# Minibinder mutations against a Kushneria nicotinamidase-related amidase

## The starting design

The starting design was an 85-residue minibinder that rested helices 4 and 5 against a nicotinamidase-related amidase from Kushneria. All structures were computed, and each mutation's effect on binding was judged by calculation rather than measured.

Target sequence: MDALLVIDMQIGICTGRPCHDIDGVINRINALAAGMRAQGSPVIHLQFDGAPESAMAPLHAGWQLLPPIERPDMDRVIRRDASDAFLGTALAESLREAGVTRLLLTGHATELAVDTTLRAALSHGFDVVAVADAHTTCDRGALSADTIIDHHQQIWTRLASPAAHLELLSTATLLRSGFTVASPGNAHYHVRASASFRLECSC

Starting binder: PSELEKQMTGNDREYFKDFKELLLAVKDGDEDNVKNILKIIKAGYEAGLFDLQLLLDVLEEYADDNGISIMTFYHVVVLVDMAVS

Modelled complex:
């Protein structure tokens, strides 16, 4: 059984530098998640707990999941404080209890939590699909975001993993191959700007 | 005027000018202006002069109405939250 991991799609990822194709990535994550739910497969949101003084600290605005990311109550949220989403979390146990053997990885950032979690998943014996158009990052120094994304995808196809398989597949391929949600009429996946946001009071 | 805009007091309307300038400064990458505006917003917030959640809700409507990316609005939200925390 497959599970979808949605890594760190939190408000604070928009601070400072723009994420590459963030609206497109959000739309594709929502489409994949809808397909997964329709097949009874788990959708798991990973939420990073930043350092107490950071914008990503729990209860700050930046820590909250992006409102355009659809998260019905049936989806699970797992909090973490390491780049490796397995380290110090119930993720591996939860996936095994659900009978999950393959992970579809999406979210932010390509070269950080996505890359670290991808490699850890292989070491834990999970097959991995890196969803080629459903992870993102920002520019870093002299490297553009799209260069970082392309570089990591090339490296991932070269990883040696004798016990677990890694594939690089597009959202369109995944939706066509077994996650297509048969919507009545001509449904279009769309990122909504109208989602309500509320600041949490810690007092 | 929207239903949210009708809820604003006179002080809310004055500080909303600063919130709009902040949104545009963030959109344009004007870091010095961002810092200066955040100081004004922080001082007004600490003095209890405006309804922060109301102004952010109205600013979200303004961003949408003016074709400003929702991600620029979320960046403003993060900056304001950190300034007033």
């Amino acid at each position: 059984m497959d599970a979808l991991l949605v890594i760190d799609m939190q408000i604070g990822i928009c601070t400072g530098r723009p994420c590459h194709d963030i609206d497109g990535v959000i739309n594709r994550i929502n489409a994949l998640a809808a397909g997964m739910r329709a097949q009874g497969s788990p959708v798991i949101h990973l939420q990073f707990d930043g350092a107490p003084e950071s914008a990503m600290a729990p209860l700050h605005a930046g820590w909250q999941l992006l409102p355009p990311i659809e998260r019905p109550d049936m989806d699970r949220v797992i909090r973490r404080d390491a780049s490796d989403a397995f380290l110090g979390t119930a993720l591996a146990e939860s996936l095994r209890e659900a009978g999950v053997t393959r992970l579809l990885l999406t979210g932010h950032a390509t070269e950080l939590a996505v890359d670290t979690t991808l490699r850890a998943a292989l070491s834990h014996g999970f097959d991995v699909v890196a969803v080629a158009d459903a992870h993102t990052t920002c520019d870093r120094g002299a490297l553009s975001a799209d260069t970082i994304i392309d570089h990591h995808q090339q490296i991932w196809t070269r990883l040696a993993s004798p016990a677990a398989h890694l594939e690089l597949l597009s959202t369109a391929t995944l939706l066509r191959s077994g996650f297509t949600v048969a919507s009545p009429g001509n449904a279009h996946y769309h990122v909504r700007a109208s989602a309500s946001f509320r600041l949490e009071c810690s007092c | 005027p929207s239903e949210l805009e009708k809820q604003m007091t006179g002080n809310d309307r004055e500080y909303f000018k600063d919130f709009k300038e902040l949104l545009l400064a963030v959109k344009d990458g004007d870091e010095d202006n961002v810092k200066n505006i955040l100081k004004i917003i922080k001082a007004g917030y600490e003095a209890g002069l405006f309804d922060l959640q109301l102004l952010l809700d109205v600013l979200e409507e303004y961003a949408d109405d003016n074709g400003i990316s929702i991600m620029t609005f979320y960046h403003v939200v993060v900056l304001v939250d950190m300034a007033v925390s």

On binder helix 4, L52 and L56 lay against target L199, while Q53 hydrogen-bonded to the backbone of target F197 and L199. Along helix 5, M71 met target C14 and I22, and Y74 covered target I11, L66, P67 and P68. Binder H75 touched target T15 and hydrogen-bonded to the backbone of G16.

Further along, binder V77 met target F197, and V78 met target I11 and T15. Binder D81 hydrogen-bonded to target H60 and the A61 backbone, and M82 rested on target S54, A55 and H60.

Each trial was built on the baseline, meaning the best design up to that point. Mutations always refer to the binder.

## Trial 1: Y74→L and H75→K

The binder with Y74→L and H75→K was predicted to bind more avidly than the starting design. The leucine kept target I11 and P67 but gave up L66 and P68, and binder I70 picked up P68. The lysine stayed on target T15 without the histidine's hydrogen bond to G16.

That bond appeared dispensable, although the contacts did not explain the gain and neither mutation could be credited alone. Both entered the baseline.

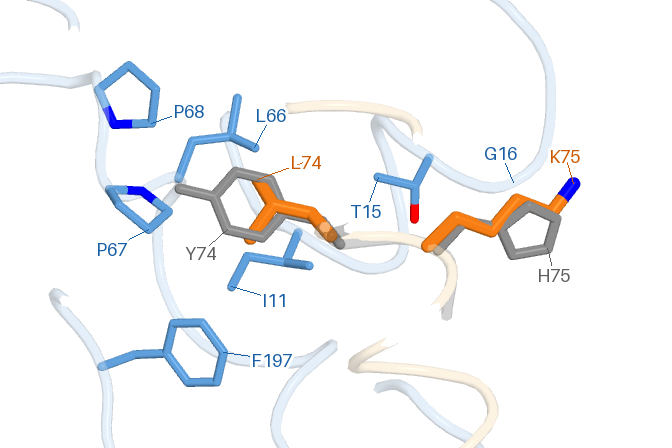
Y74→L and H75→K near target I11, T15, G16 and L66–P68, with old side chains in gray, new ones in orange and target residues in blue. Each close-up shows one of several predicted models, with close polar atoms joined by dashes; the text follows the consensus of the predictions, so the two can differ.

## Trial 2: D64→I, V78→W and M82→V

The binder with D64→I, V78→W and M82→V fell far short of the baseline in predicted binding. It could not be placed reliably on the target, so its contacts were unknown.

In the baseline, binder D64 on helix 4 had no consistent partner, V78 touched target I11, and M82 reached target S54, A55 and H60. Tryptophan may have been too bulky at 78, or valine too short at 82. None was kept.

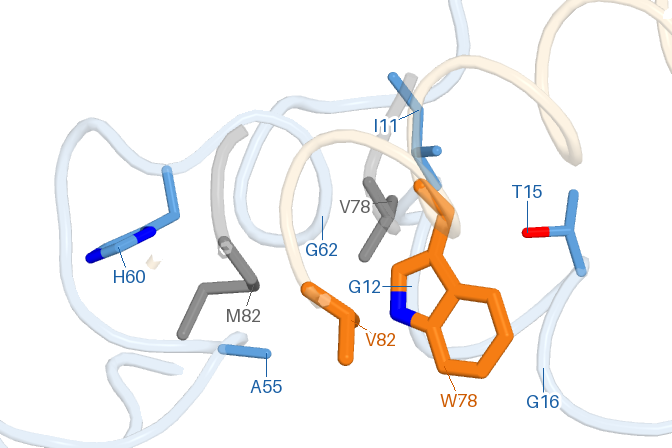
V78→W and M82→V, with target I11, G12, T15, A55, H60 and G62.

## Trial 3: L52→G and D57→A

Our calculations indicated that L52→G with D57→A disfavored complex formation. Binder L52 had grazed target L199, and glycine lost that contact. Position 57, also on helix 4, had no lasting contact with either side chain. Elsewhere, binder M82 came off target H60.

Glycine removes nonpolar surface and tends to loosen a helix, which could account for the result, but it was not tested alone. The baseline stood.

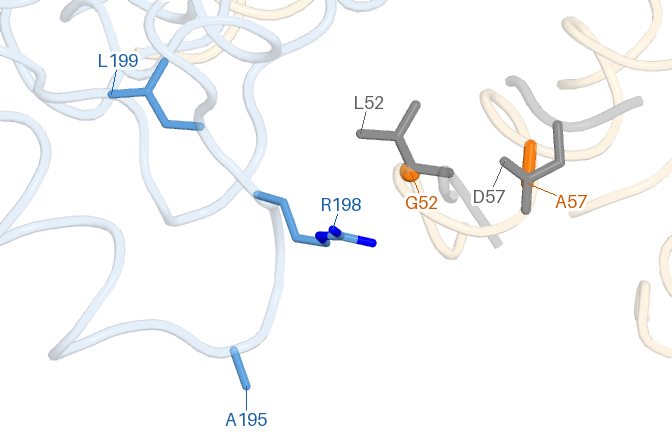
L52→G and D57→A, with target A195, R198 and L199.

## Trial 4: D57→E and I70→F

For D57→E with I70→F, predicted binding was lower. The longer acid at 57 formed a salt bridge with target R198, and the phenylalanine on helix 5 added target P67 to the isoleucine's contact with P68. Binder Q53 and L56 also gained contacts with target L199.

These additions did not explain the decline, and they showed that a longer contact list need not mean a better prediction. Both mutations were dropped.

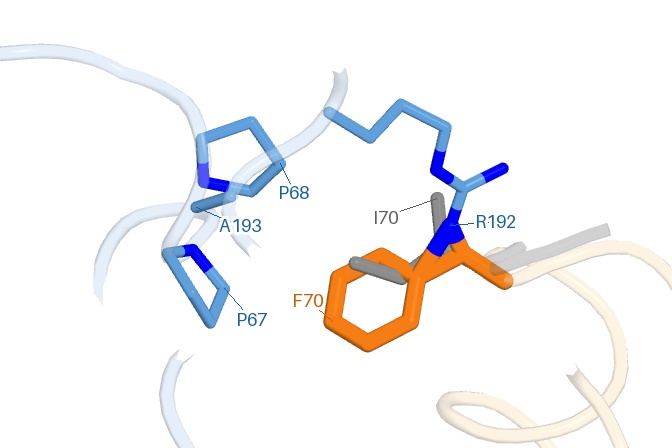
I70→F, with target P67, P68, R192 and A193.

## Trial 5: S85→R

The binder with S85→R was expected to bind more avidly than the baseline. The serine, in the binder's C-terminal loop, had only brushed target H60. Arginine lay against H60 and hydrogen-bonded to the backbone of target L59. Meanwhile, binder D81 lost its hydrogen bond to H60, and M82 lost contact with it.

Arginine probably suited this target loop because it can cover a ring while donating a hydrogen bond beyond it. S85→R joined the baseline.

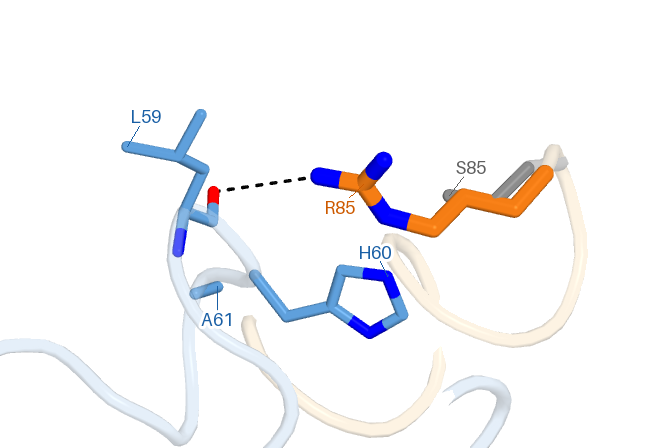
S85→R, with target L59, H60 and A61.

## Trial 6: K75→R, M82→Q and R85→S

The binder with K75→R, M82→Q and R85→S was computed to underperform the baseline by a wide margin. Its pose shifted. Arginine at 75 still met target T15, but glutamine at 82 kept only target A55 and lost S54. Serine at 85 gave up the bond to target L59 and scarcely reached H60, whose hydrogen bond with binder D81 returned.

Undoing the previous trial's mutation probably contributed, and the other two may have added to the cost. None was retained.

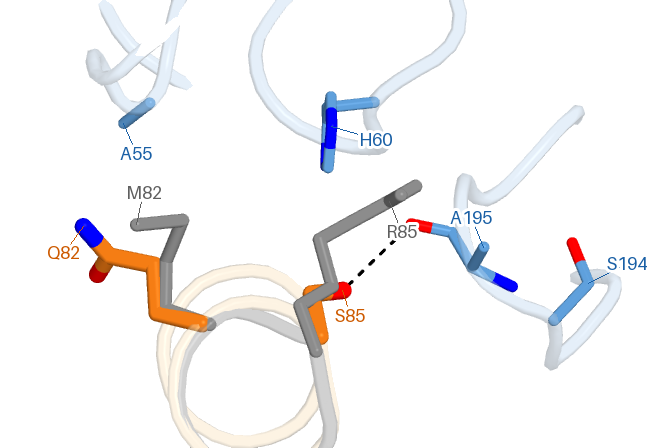
M82→Q and R85→S near target A55, H60, S194 and A195, with the old binder overlaid on the new pose.

## Trial 7: I70→M, M71→R and L74→Q

Calculations indicated that I70→M, M71→R and L74→Q together strongly disfavored complex formation. No trustworthy pose emerged.

These helix 5 residues had covered a largely nonpolar patch: I70 on target P68, M71 on target C14, I22 and L66, and L74 on target I11 and P67. A charge and an amide would plausibly be costly to bury there, though the individual effects were unresolved. The baseline was unchanged.

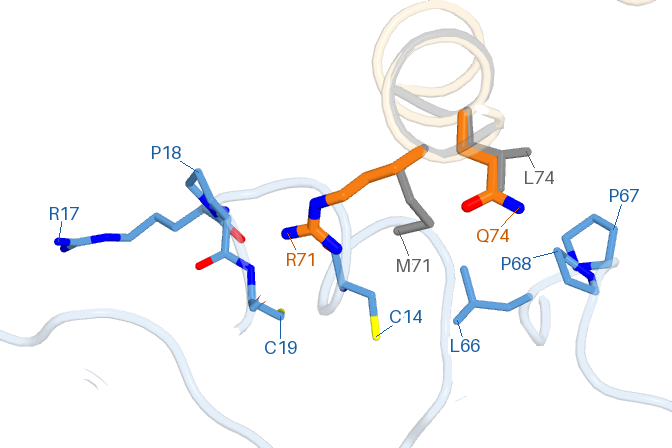
M71→R and L74→Q near target C14, P18 and L66–P68, with the variant overlaid on the earlier design's pose.

## Trial 8: D57→S and L74→Y

With D57→S and L74→Y, modelled binding was lower. The serine made a glancing contact with target F197, where the aspartate had made none. Tyrosine kept the leucine's partners, target I11 and P67, and added L66, P68 and F197. Binder E60 gained a hydrogen bond to the F197 backbone.

Nothing in this broader footprint explained the loss. The pair was set aside.

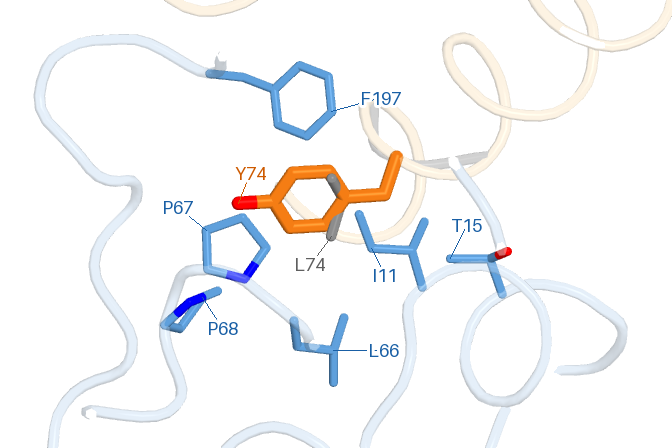
L74→Y near target I11, L66–P68 and F197, with the old binder overlaid on the new pose.

## Trial 9: L74→Y

The binder with L74→Y alone was predicted to bind less avidly than the baseline. The ring again extended from target I11 and P67 to L66 and P68, but did not reach F197, and binder I70 lost P68.

The tyrosine may have partly displaced a neighbor's contact instead of adding to it. In this background the prediction favored leucine, which stayed.

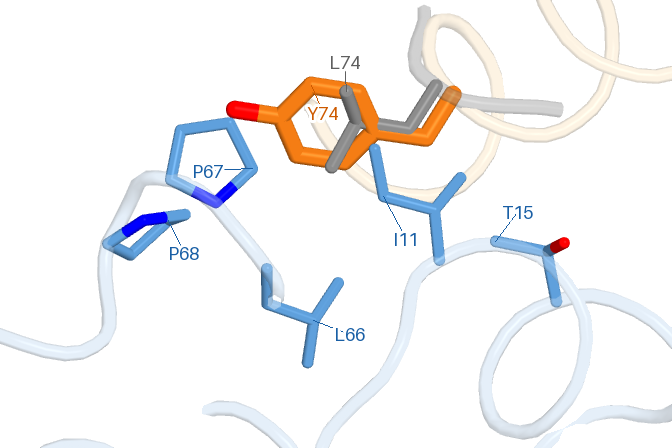
L74→Y, with target I11, T15 and L66–P68.

## Trial 10: L74→Y and D81→L

The binder with L74→Y and D81→L trailed the baseline badly in predicted binding. It had no dependable pose. Binder L74 had rested on target I11 and P67, while D81 had touched target A61 and hydrogen-bonded to its backbone, which a leucine side chain cannot do.

Since L74→Y alone had kept a pose and cost less, the comparison pointed to D81→L for the additional loss. Neither was adopted.

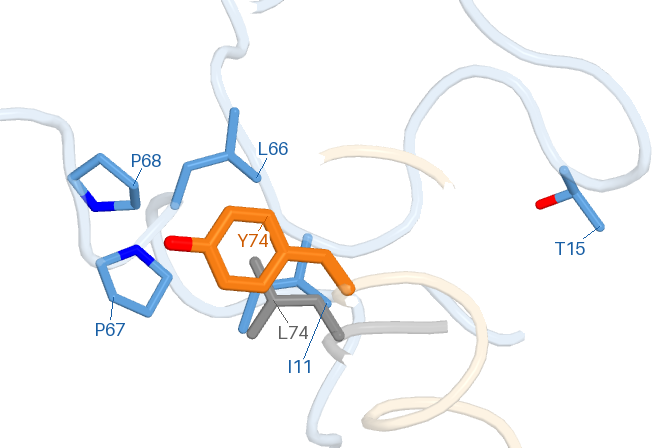
L74→Y, with target I11, T15, L66, P67 and P68.

## Trial 11: V78→T and R85→Q

In the calculations, V78→T with R85→Q heavily disfavored complex formation. Binder V78 had lightly touched target I11, G12, T15, A55 and G62, whereas threonine settled against I11. Glutamine at 85 stayed on target H60 but lost the bond to the L59 backbone, and binder D81 regained its bond to H60.

The lost backbone bond may have mattered, as may placing a hydroxyl in mostly nonpolar surroundings. Both mutations were discarded.

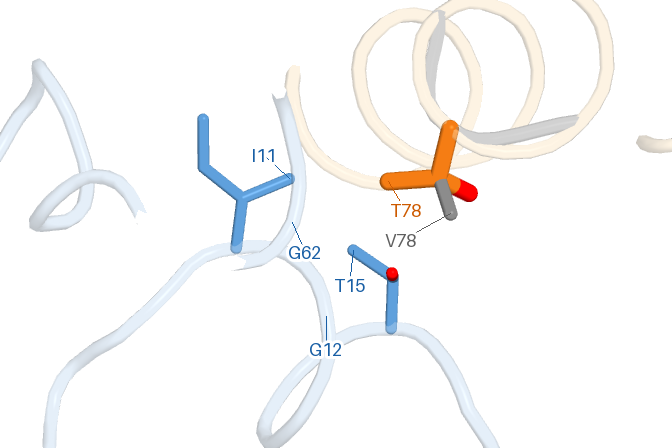
V78→T near target I11, G12, T15 and G62, with the old binder overlaid on the new pose.

## Trial 12: M71→K and V78→A

For M71→K with V78→A, predicted binding was far lower. The complex could not be modelled with confidence. Lysine put a charge where methionine had lain on target C14, I22 and L66, and alanine shortened the side chain beside target I11.

The resemblance to trial 7 suggested that position 71 tolerated positive charge poorly, but other mutations were present both times. The baseline held.

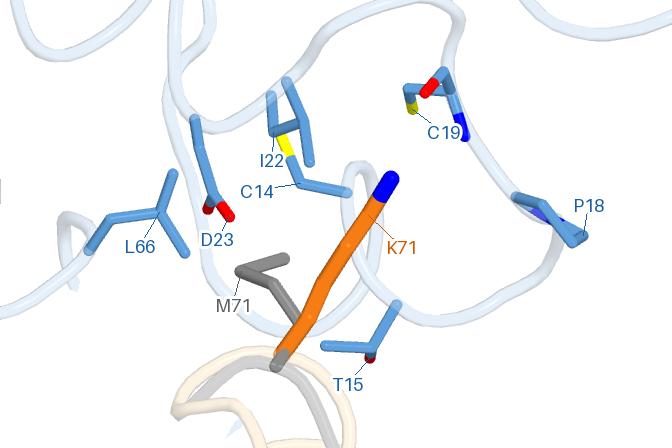
M71→K near target C14, I22, D23 and L66, with the variant overlaid on the earlier design's pose.

## Trial 13: D81→H and M82→A

The binder with D81→H and M82→A was expected to bind much less avidly than the baseline. Its position on the target was again uncertain.

Histidine is probably a poor substitute for the carboxylate that bonded to the backbone of target A61, and alanine lacks methionine's reach toward target S54 and A55. Either could have been responsible, and neither was kept.

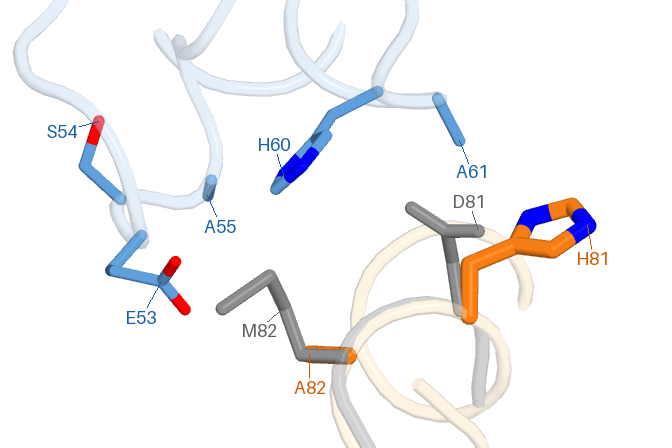
D81→H and M82→A near target S54, A55, H60 and A61, with the variant overlaid on the earlier design's pose.

## Trial 14: L49→K, D57→S and L74→Y

The binder with L49→K, D57→S and L74→Y was predicted to outbind the baseline. Position 49, in a binder loop, had no stable target contact before or after. As in trial 8, the serine grazed target F197, and the tyrosine spanned target I11, L66–P68 and F197. Binder E60 bonded to the F197 backbone and now also lay against target S196 and F197, while I70 lost target P68.

Only L49→K separated this design from trial 8, so it made the difference in this combination. Its effect was presumably indirect, perhaps through the loop's influence on helix 4, since the contacts gave no clear mechanism. All three entered the baseline.

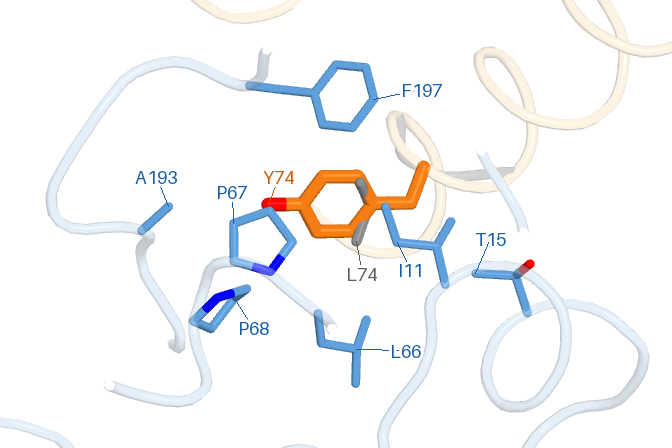
L74→Y near target I11, L66–P68, A193 and F197, with the old binder overlaid on the new pose.

## Trial 15: R85→N

Our calculations indicated that R85→N disfavored complex formation. Asparagine left target L59 and H60 and bonded to the backbone of target E200 instead. Binder D81 and M82 regained their H60 contacts, but binder E60 lost target S196 and F197.

Like serine and glutamine, asparagine was apparently unable to hold L59 and H60 together. Arginine stayed.

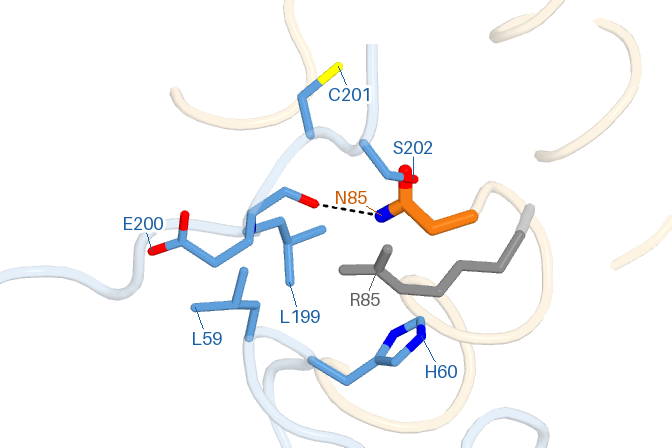
R85→N, with target L59, H60 and L199–S202.

## The final design

The best design came from trial 14 and was predicted to bind far better than the start. It carried L49→K, D57→S, H75→K and S85→R, with position 74 back at tyrosine. Its confidently modelled interface also showed a salt bridge from binder D64 to target R192, binder I70 on target V191 and R192, and binder F73 on target F197.

Final binder: PSELEKQMTGNDREYFKDFKELLLAVKDGDEDNVKNILKIIKAGYEAGKFDLQLLLSVLEEYADDNGISIMTFYKVVVLVDMAVR

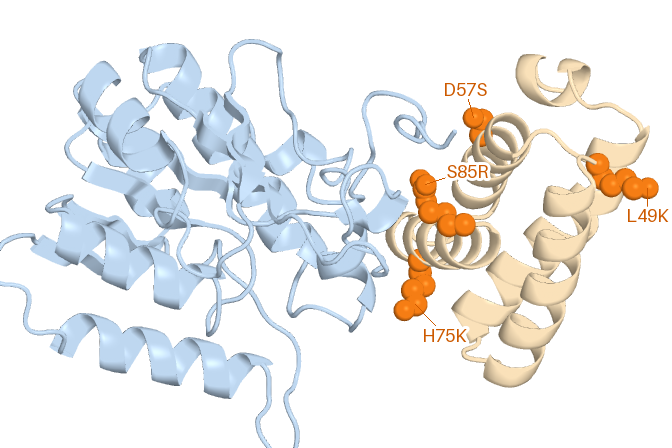
The final complex, with the target in pale blue, the binder in pale orange and side chains that differ from the start as orange spheres.

## What this target wants from a binder

The predictions favored a nonpolar face on binder helix 5: methionine at 71 for target C14, I22 and L66, valine at 78 for target I11, and methionine at 82 for target S54 and A55. Position 74 took leucine or tyrosine, with tyrosine coming out ahead only alongside K49 and S57. Lysine at 75 accompanied a predicted gain but was never isolated.

At the target's L59–A61 stretch, the predictions favored backbone hydrogen bonds from aspartate at binder 81 and arginine at 85. Every variant that restored binder D81's bond to target H60 by replacing that arginine fared worse. Around target F197 and L199, the best model used nonpolar side chains at binder 52, 56, 73 and 77, with backbone bonds from Q53 and E60.

The calculations argued against shorter side chains at binder 85 and against replacing D81. Evidence from combined mutations also counted against glycine at 52, positive charge at 71, glutamine at 74, and changes to V78 or M82. Extra contacts alone did not ensure better predicted binding, and a position away from the interface, such as 49, could tip the outcome.